# Designing a minibinder for a bacterial cyclophilin-like domain-containing protein

The surface that the binder covers on this bacterial cyclophilin-like domain-containing protein is built from strands and loops. It mixes aromatic and aliphatic side chains with charged arginines and glutamates.

Target sequence: MNKQLVEIVVNNDINLTAQFEDNVTTKELISRMPFTIKMDNLYSREMCHRYGRGSLPIDNAKNRNYKVGDISYWPPMGSLVILYEQNGEVFEQQPIGHIDSDVSFFSKLGSVDVTFKLKN

Starting binder sequence: QSSRDLVREVERFLQSVRDGDAVAQLRRLLEDFEVASDSEREELIELMSEELRKVKAALRAAQ

Computed backbone of the complex, before any changes:
């Protein structure tokens, strides 16, 4: 079964393609698509949107390493994150998806609007 | 006193613990606190207090 492709449009300018996992969290996110959220550049590591604690269902959240390009959900603040830089940290992640293309451009951004929509 | 004292306690605790995986949640909560809005900080204080209690209990049980 192929993973669901998602188009991610950054600041109405840059288009990325992600492959989404198939879990309870991604099903909820997909049901909301298309949606636009404001993401903040934090810790020289991630673009982050905080939905709030308990905002999305989870079924496989645990402490994990990550790879550059990963999209994850951190449950305590309901944070959806795009991880654009590896700094060696481990933290609790419900897996969401992955972007294979170069994401290093995020390091130069501040807060931006990011649109998630299904890619057929 | 109480929220600033908790933050200082969390900082000191994180410096004293070798096992980075065991305190990973608490570390990220502290990172988020540093950049959070005032309203978000109230929730983060609650979460840090609960997480600190859980981690201390888990570490004592492991001896």
């Amino acid at each position: 079964m192929n993973k669901q492709l998602v188009e991610i449009v950054v600041n109405n300018d840059i288009n990325l393609t992600a492959q989404f996992e198939d879990n309870v969290t991604t099903k909820e996110l997909i049901s909301r698509m298309p949606f636009t959220i404001k993401m903040d550049n934090l810790y020289s590591r991630e673009m982050c949107h905080r939905y709030g604690r308990g905002s999305l269902p989870i079924d496989n959240a645990k402490n994990r390493n990550y790879k550059v390009g990963d999209i994850s959900y951190w449950p305590p603040m309901g944070s959806l994150v795009i991880l654009y830089e590896q700094n060696g940290e481990v933290f609790e992640q419900q897996p969401i998806g992955h972007i294979d293309s170069d994401v290093s451009f995020f390091s130069k951004l501040g807060s931006v609007d990011v649109t998630f929509k299904l890619k057929n | 006193q109480s929220s600033r004292d908790l933050v200082r306690e969390v900082e000191r605790f994180l410096q004293s613990v070798r096992d980075g995986d065991a305190v990973a949640q608490l570390r990220r909560l502290l990172e988020d606190f540093e950049v959070a809005s005032d309203s978000e900080r109230e929730e983060l204080i609650e979460l840090m207090s609960e997480e600190l209690r859980k981690v201390k209990a888990a570490l004592r049980a492991a001896q």

The target's strands contribute L42, R45, E46, R50, N63, W74, V81, F91 and E92, and its loops contribute Y43, R53, P76, M77, E89 and V90. Every structure and effect on binding described here comes from computation, not experiment.

Each candidate is made from the parent, the best design so far, and compared with it. The first parent is a helical minibinder that cannot be placed reliably on the target, so its contacts are unknown.

## L29V and A36L

Binder L29, in helix 2, shrinks to valine, and A36, in a loop, grows to leucine. The candidate ranks worse. Its placement is also uncertain, so no contact explains the decline.

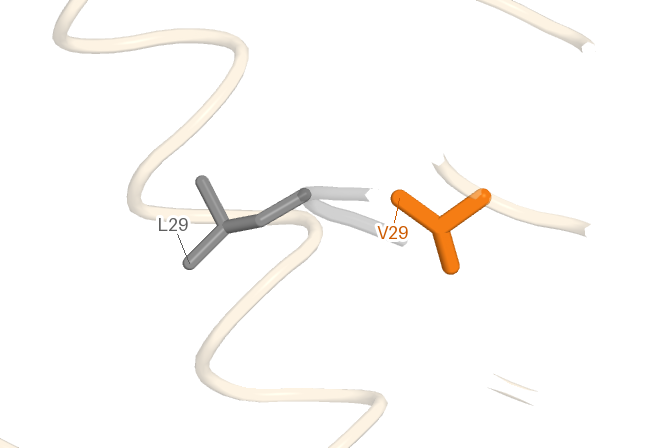
L29V, with the parent laid onto the new pose and no target residue near enough to draw; close-ups show old side chains in gray, new ones in orange and target residues in blue. Here and below, any dashes link polar atoms that lie close in one sampled model; the description keeps to bonds found in a majority of the models.

## E31Q

Binder E31, in helix 2, loses its charge but keeps its shape. The ranking is about the same, and the mutation is not kept. Q31 rests against target Y43, but removing the charge is apparently not enough to help.

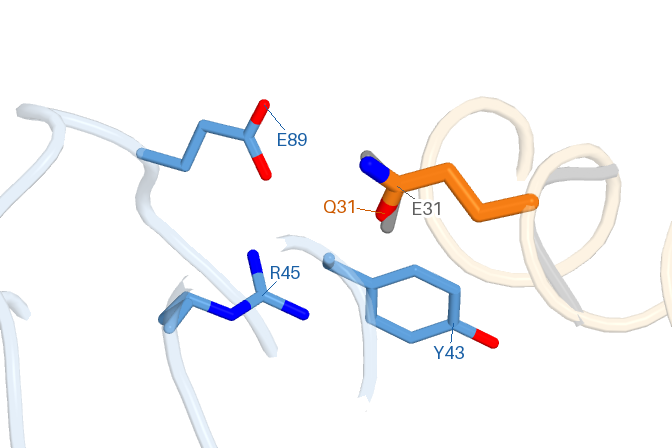
E31Q with target Y43, R45 and E89.

## D32E and E43R

Binder D32, in helix 2, lengthens by a carbon, while E43, in helix 3, reverses its charge. This pair ranks worse, with no dependable pose to suggest why.

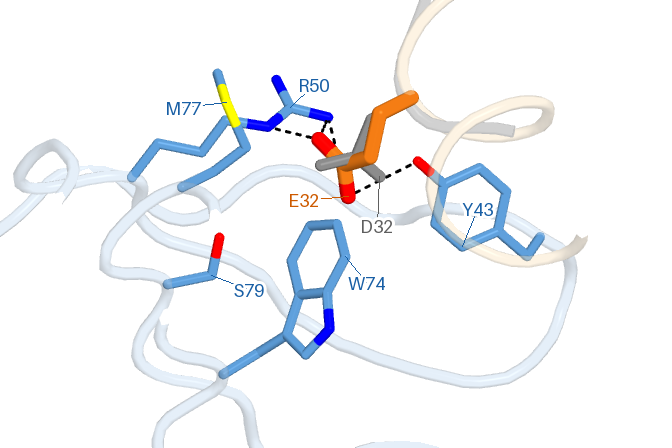
D32E with target Y43, R50 and W74.

## D21L and D32W

Two aspartates in the binder's helix 2 become hydrophobic residues. The result ranks worse and still lacks a trustworthy placement. The starting design remains the parent.

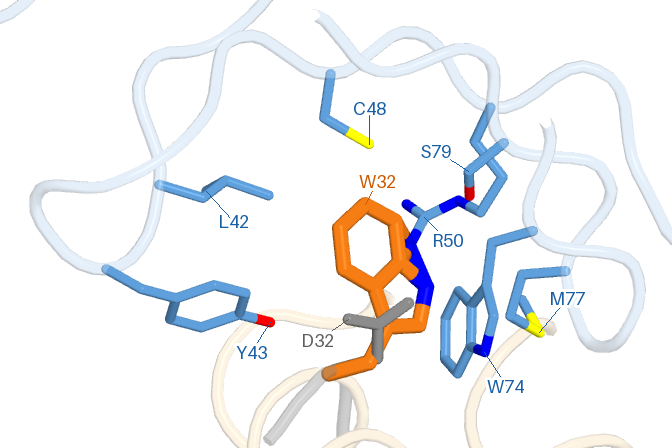
D32W with target L42, Y43, R50 and W74.

## E31M

Binder E31 now becomes methionine, which is flexible and nonpolar. The candidate ranks far better and becomes the parent.

M31 packs against target Y43 and E89, and its backbone hydrogen-bonds to Y43. Glutamine also removes the negative charge, yet brings no gain, so methionine's advantage probably lies in its hydrophobic fit against the tyrosine ring.

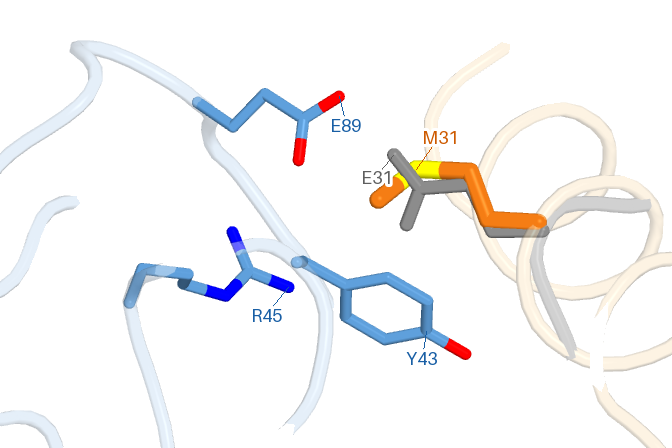
E31M with target Y43, R45 and E89.

## R28Y

Tyrosine replaces binder R28, a helix 2 residue that forms a salt bridge with target E46 and lies against W74 and F91, close to the like charge of R45. The change ranks far worse, and the binder loses its defined placement. In this parent, tyrosine seems unable to make up for the lost salt bridge.

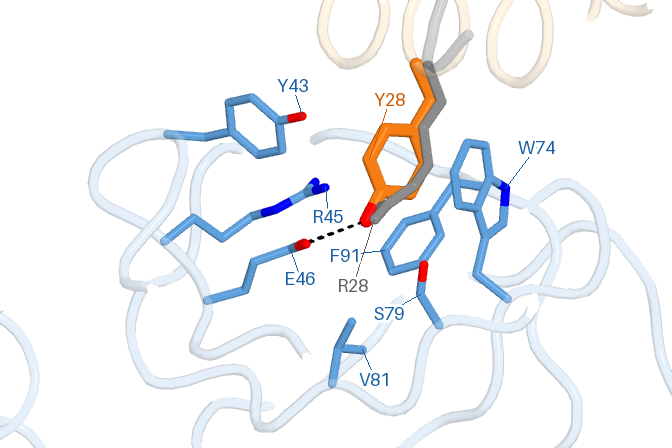
R28Y with target R45, E46, W74 and F91.

## Q25V and M31Y

Binder Q25, in helix 2, hydrogen-bonds to target W74 and E92 and touches P76, while M31 lies against target Y43 and E89. With valine and tyrosine in their places, the candidate ranks far worse and has no reliable pose. Valine's side chain cannot hydrogen-bond, and tyrosine is bulkier than methionine; either could be responsible.

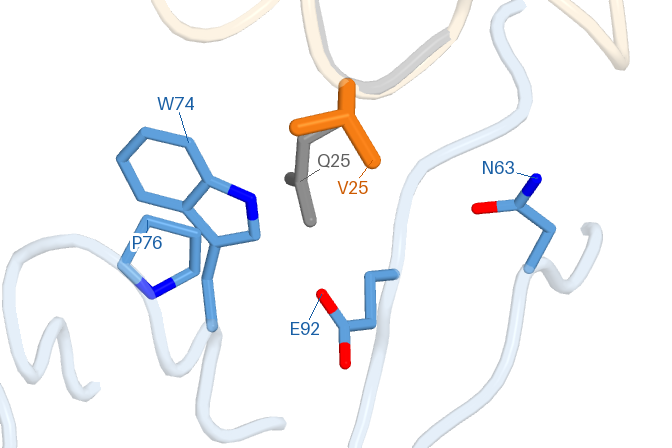
Q25V laid onto the parent's pose, with target N63, W74, P76 and E92.

## Q25Y and R27K

Binder Q25, the partner of target W74 and E92, becomes tyrosine. Nearby R27, which only grazes target E89, becomes lysine. Together they rank far worse, leaving the placement uncertain. A large ring may not reproduce the amide's hydrogen bonds, though the lysine could also contribute.

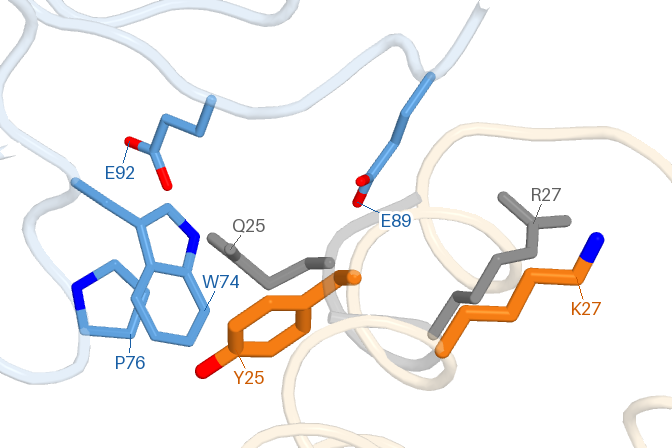
Q25Y and R27K with target W74, P76, E89 and E92.

## Q25F and V35F

Phenylalanine replaces both binder Q25, with its bonds to target W74 and E92, and V35, which sits farther along helix 2 against target L42 and Y43. This candidate ranks far worse and cannot be positioned with confidence. Lost hydrogen bonds and crowding are both plausible causes.

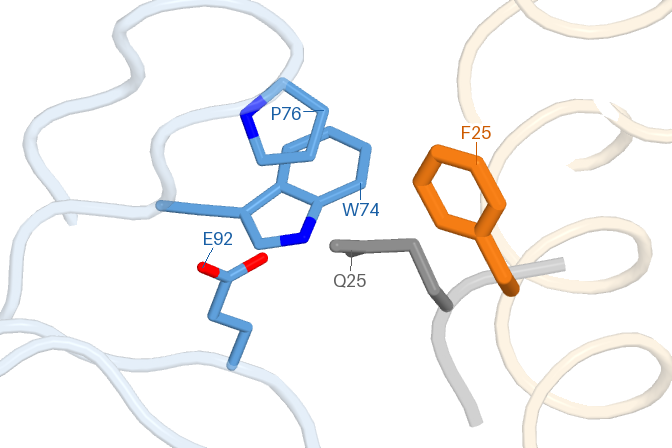
Q25F with target W74, P76 and E92.

## D32P and E50R

Binder D32 hydrogen-bonds to target Y43 through backbone and side chain, forms a salt bridge with R50 and touches W74. Binder E50, in helix 3, pairs with target R53. Changing them to proline and arginine ranks far worse, and no clear pose remains. Both mutations remove an acid facing an arginine, and proline may also distort the helix.

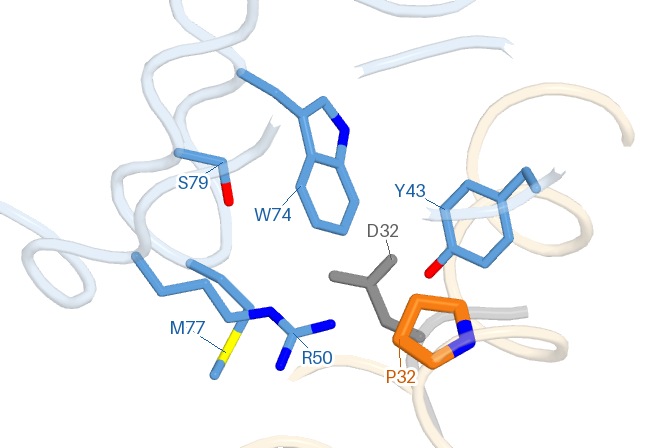
D32P laid onto the parent's pose, with target Y43, R50 and W74.

## A24G and R28Y

Binder A24, in helix 2, brushes target N63 and V90 and becomes glycine. Binder R28, paired with target E46 but close to R45, becomes tyrosine. The combination ranks far better and is the new parent.

Y28 nestles among target Y43, R45, E46, W74 and F91 and hydrogen-bonds to E46, with no positive charge to oppose R45. G24 only skims target E89, V90 and F91. Elsewhere, binder Q25 gains a hydrogen bond to the backbone of target E92, and binder R27 gains a salt bridge with target E89.

R28Y alone ranks far worse on the same parent, so glycine makes the difference between those candidates. Removing a methyl group may let the helix settle where the ring fits. A24G is not tested alone, so its independent value is unknown.

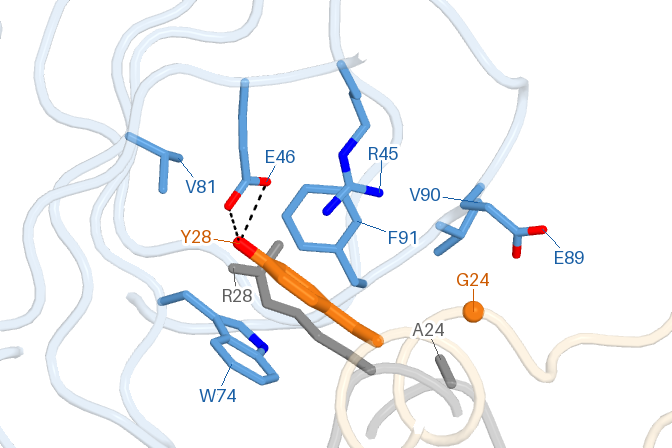
A24G and R28Y with target R45, E46, W74, V90 and F91.

## Q25M and Y28F

Methionine replaces binder Q25, which hydrogen-bonds to target W74, E92 and, backbone to backbone, V90. Phenylalanine removes the hydroxyl from binder Y28, the partner of target E46. The pair ranks far worse, without a credible pose. Side-chain hydrogen bonding probably matters at one or both positions.

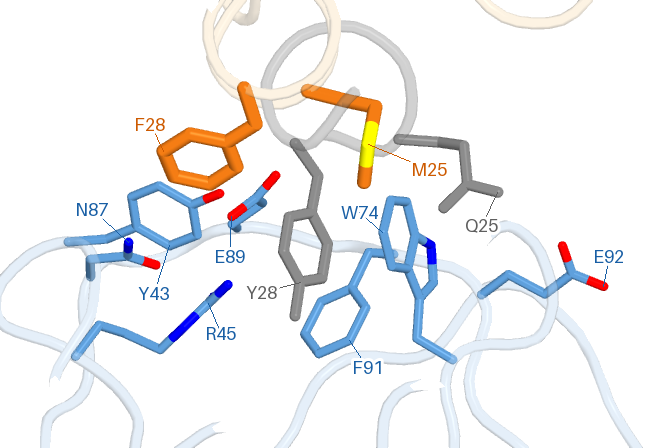
Q25M and Y28F with target Y43, R45, W74, F91 and E92.

## M31G and L47I

Binder M31, against target Y43, loses its side chain, and L47, in helix 3 against target P76, becomes isoleucine. The candidate ranks far worse and its placement is unresolved. Glycine may cost both packing and helix stability, but its effect cannot be separated from that of L47I.

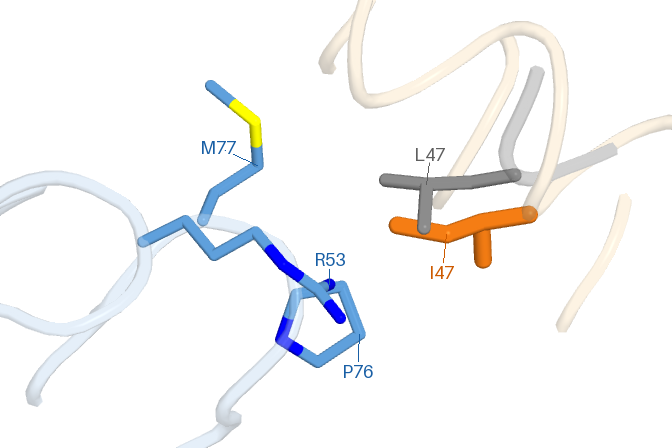
L47I with target R53, P76 and M77.

## Y28Q

Glutamine replaces the binder ring that sits among target Y43, W74 and F91. This single change ranks far worse, leaving no reliable pose. Glutamine can still hydrogen-bond, which suggests that tyrosine's broad packing surface matters here.

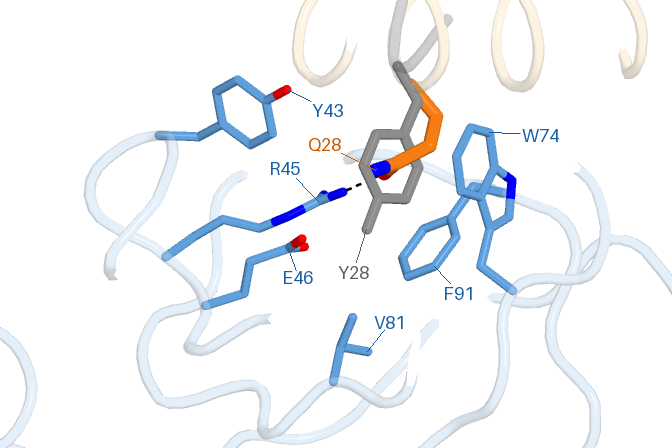
Y28Q with target Y43, E46, W74 and F91.

## D32L

Binder D32, bonded to target Y43 and R50, becomes leucine, similarly branched but nonpolar. It ranks far worse, and the binder's position becomes uncertain. The likely cost is the loss of the salt bridge and the side-chain hydrogen bond.

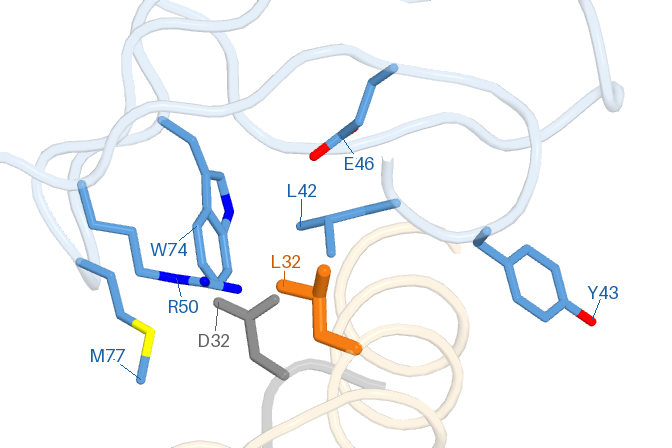
D32L with target Y43, R50 and W74.

## G24A and D32L

Binder G24, lightly touching target E89, V90 and F91, reverts to alanine, while leucine replaces D32, the partner of target Y43 and R50. Against the parent, this ranks far worse.

The binder adopts a different pose, with A24 grazing target N63 and L32 lying against Y43 without the aspartate's polar bonds. D32L alone already causes a large drop, so this says little about the cost of alanine.

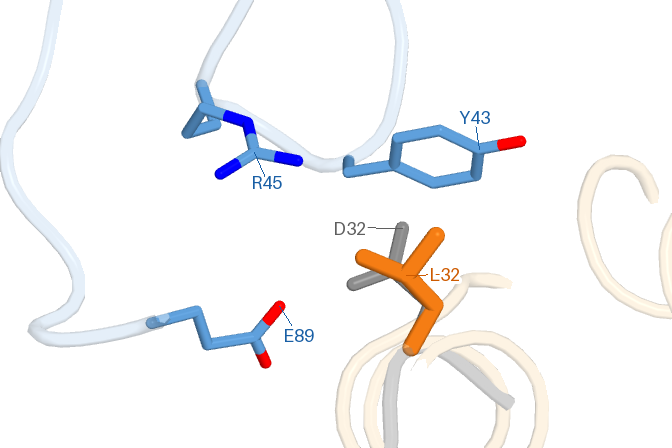
D32L, with the parent laid onto the new pose, beside target Y43, R45 and E89.

## Y28H and E43D

Binder Y28, set among the target's aromatics and bonded to E46, becomes histidine. Binder E43, which leans on target R53, shortens to aspartate. The candidate ranks far worse, with no settled placement. The smaller ring may fill the site poorly, although E43D could share the blame.

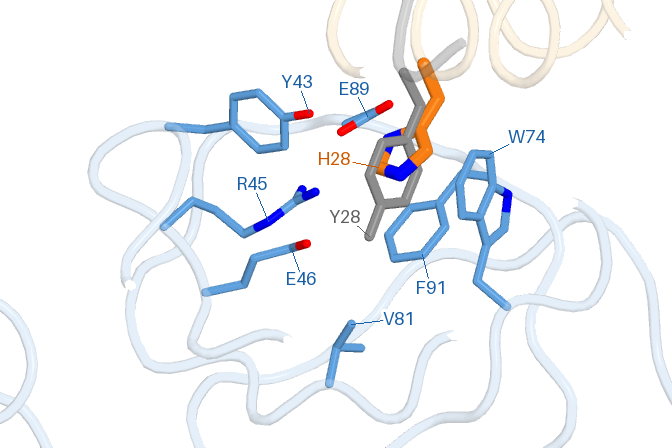
Y28H with target Y43, R45, E46, W74 and F91.

## Q25N and V35I

Binder Q25, hydrogen-bonded to target W74, V90 and E92, shortens by a carbon. Binder V35, against target Y43, gains one. The candidate ranks better, and both mutations carry forward.

N25 keeps the hydrogen bonds to target W74 and E92, including the E92 backbone, but gives up the V90 bond and the packing on W74. I35 reaches target L42 as well as Y43. Binder E50 regains its salt bridge with target R53, while binder D32, E40 and L47 lose their packing on target W74, M77 and P76, respectively. Adjusting size while preserving chemistry may refine the fit, but neither mutation can be credited alone.

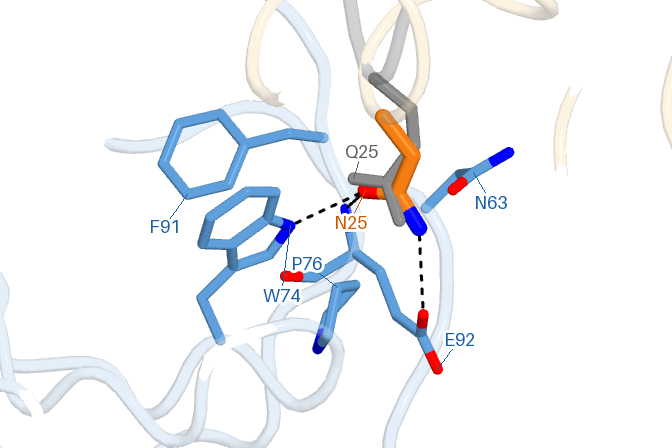
Q25N with target W74, P76, F91 and E92.

## E43Q

Binder E43, now in only marginal contact with target R53, becomes glutamine. The ranking is essentially unchanged, and the parent stays. Q43 touches R53 just as lightly, and binder D32 regains contact with target W74. The charge at this peripheral position seems to matter little.

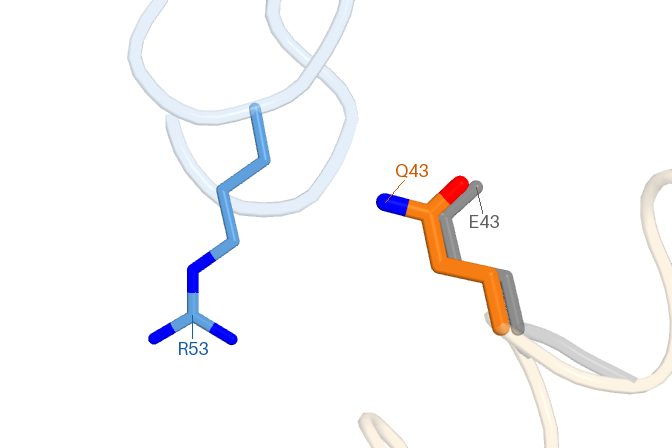
E43Q with target R53.

## The design with A24G, Q25N, R28Y, E31M and V35I

The best design carries these five mutations, all in helix 2. It ranks far better than the start, and its interface is predicted with confidence.

Final binder sequence: QSSRDLVREVERFLQSVRDGDAVGNLRYLLMDFEIASDSEREELIELMSEELRKVKAALRAAQ

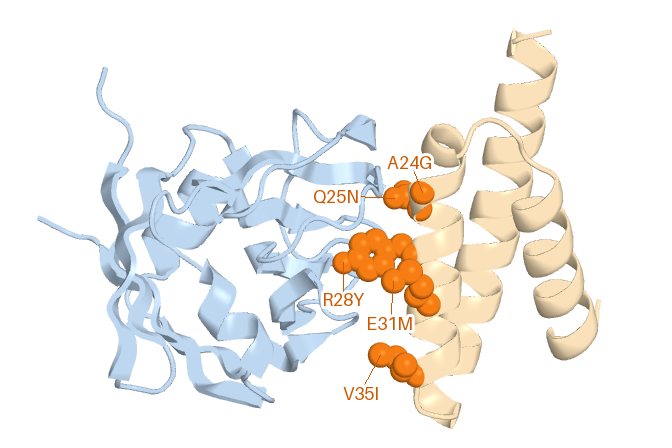
The final complex, with the target in pale blue, the binder in pale orange and side chains that differ from the start as orange spheres.

## What this target wants from a binder

The predictions favor an interface carried by the binder's helix 2. At its center is a tyrosine at position 28, accompanied by glycine at 24. In the final model, this tyrosine packs among target Y43, W74 and F91 and hydrogen-bonds to R45 and E46.

Around it, the favored binder residues are an amide at 25 for target W74 and E92, methionine at 31 for Y43, aspartate at 32 for Y43 and R50, and a branched aliphatic residue at 35 for L42 and Y43. Binder D21 and L29 add packing on target V90 and W74, respectively.

Helix 3 appears to play a supporting role. Binder L44 meets target M77, while L47 packs on target R53 and E50 forms a salt bridge with it. Binder K54 puts a like charge near that arginine, at an untested cost.

The predictions disfavor leucine at binder position 32, glutamine at 28, and tyrosine at 28 while alanine remains at 24. Hydrophobic or aromatic residues at 25, phenylalanine or histidine at 28, glycine or tyrosine at 31, proline at 32, phenylalanine at 35 and arginine at 50 also appear only in far worse candidates, though always beside a second mutation, so the case against each is less certain.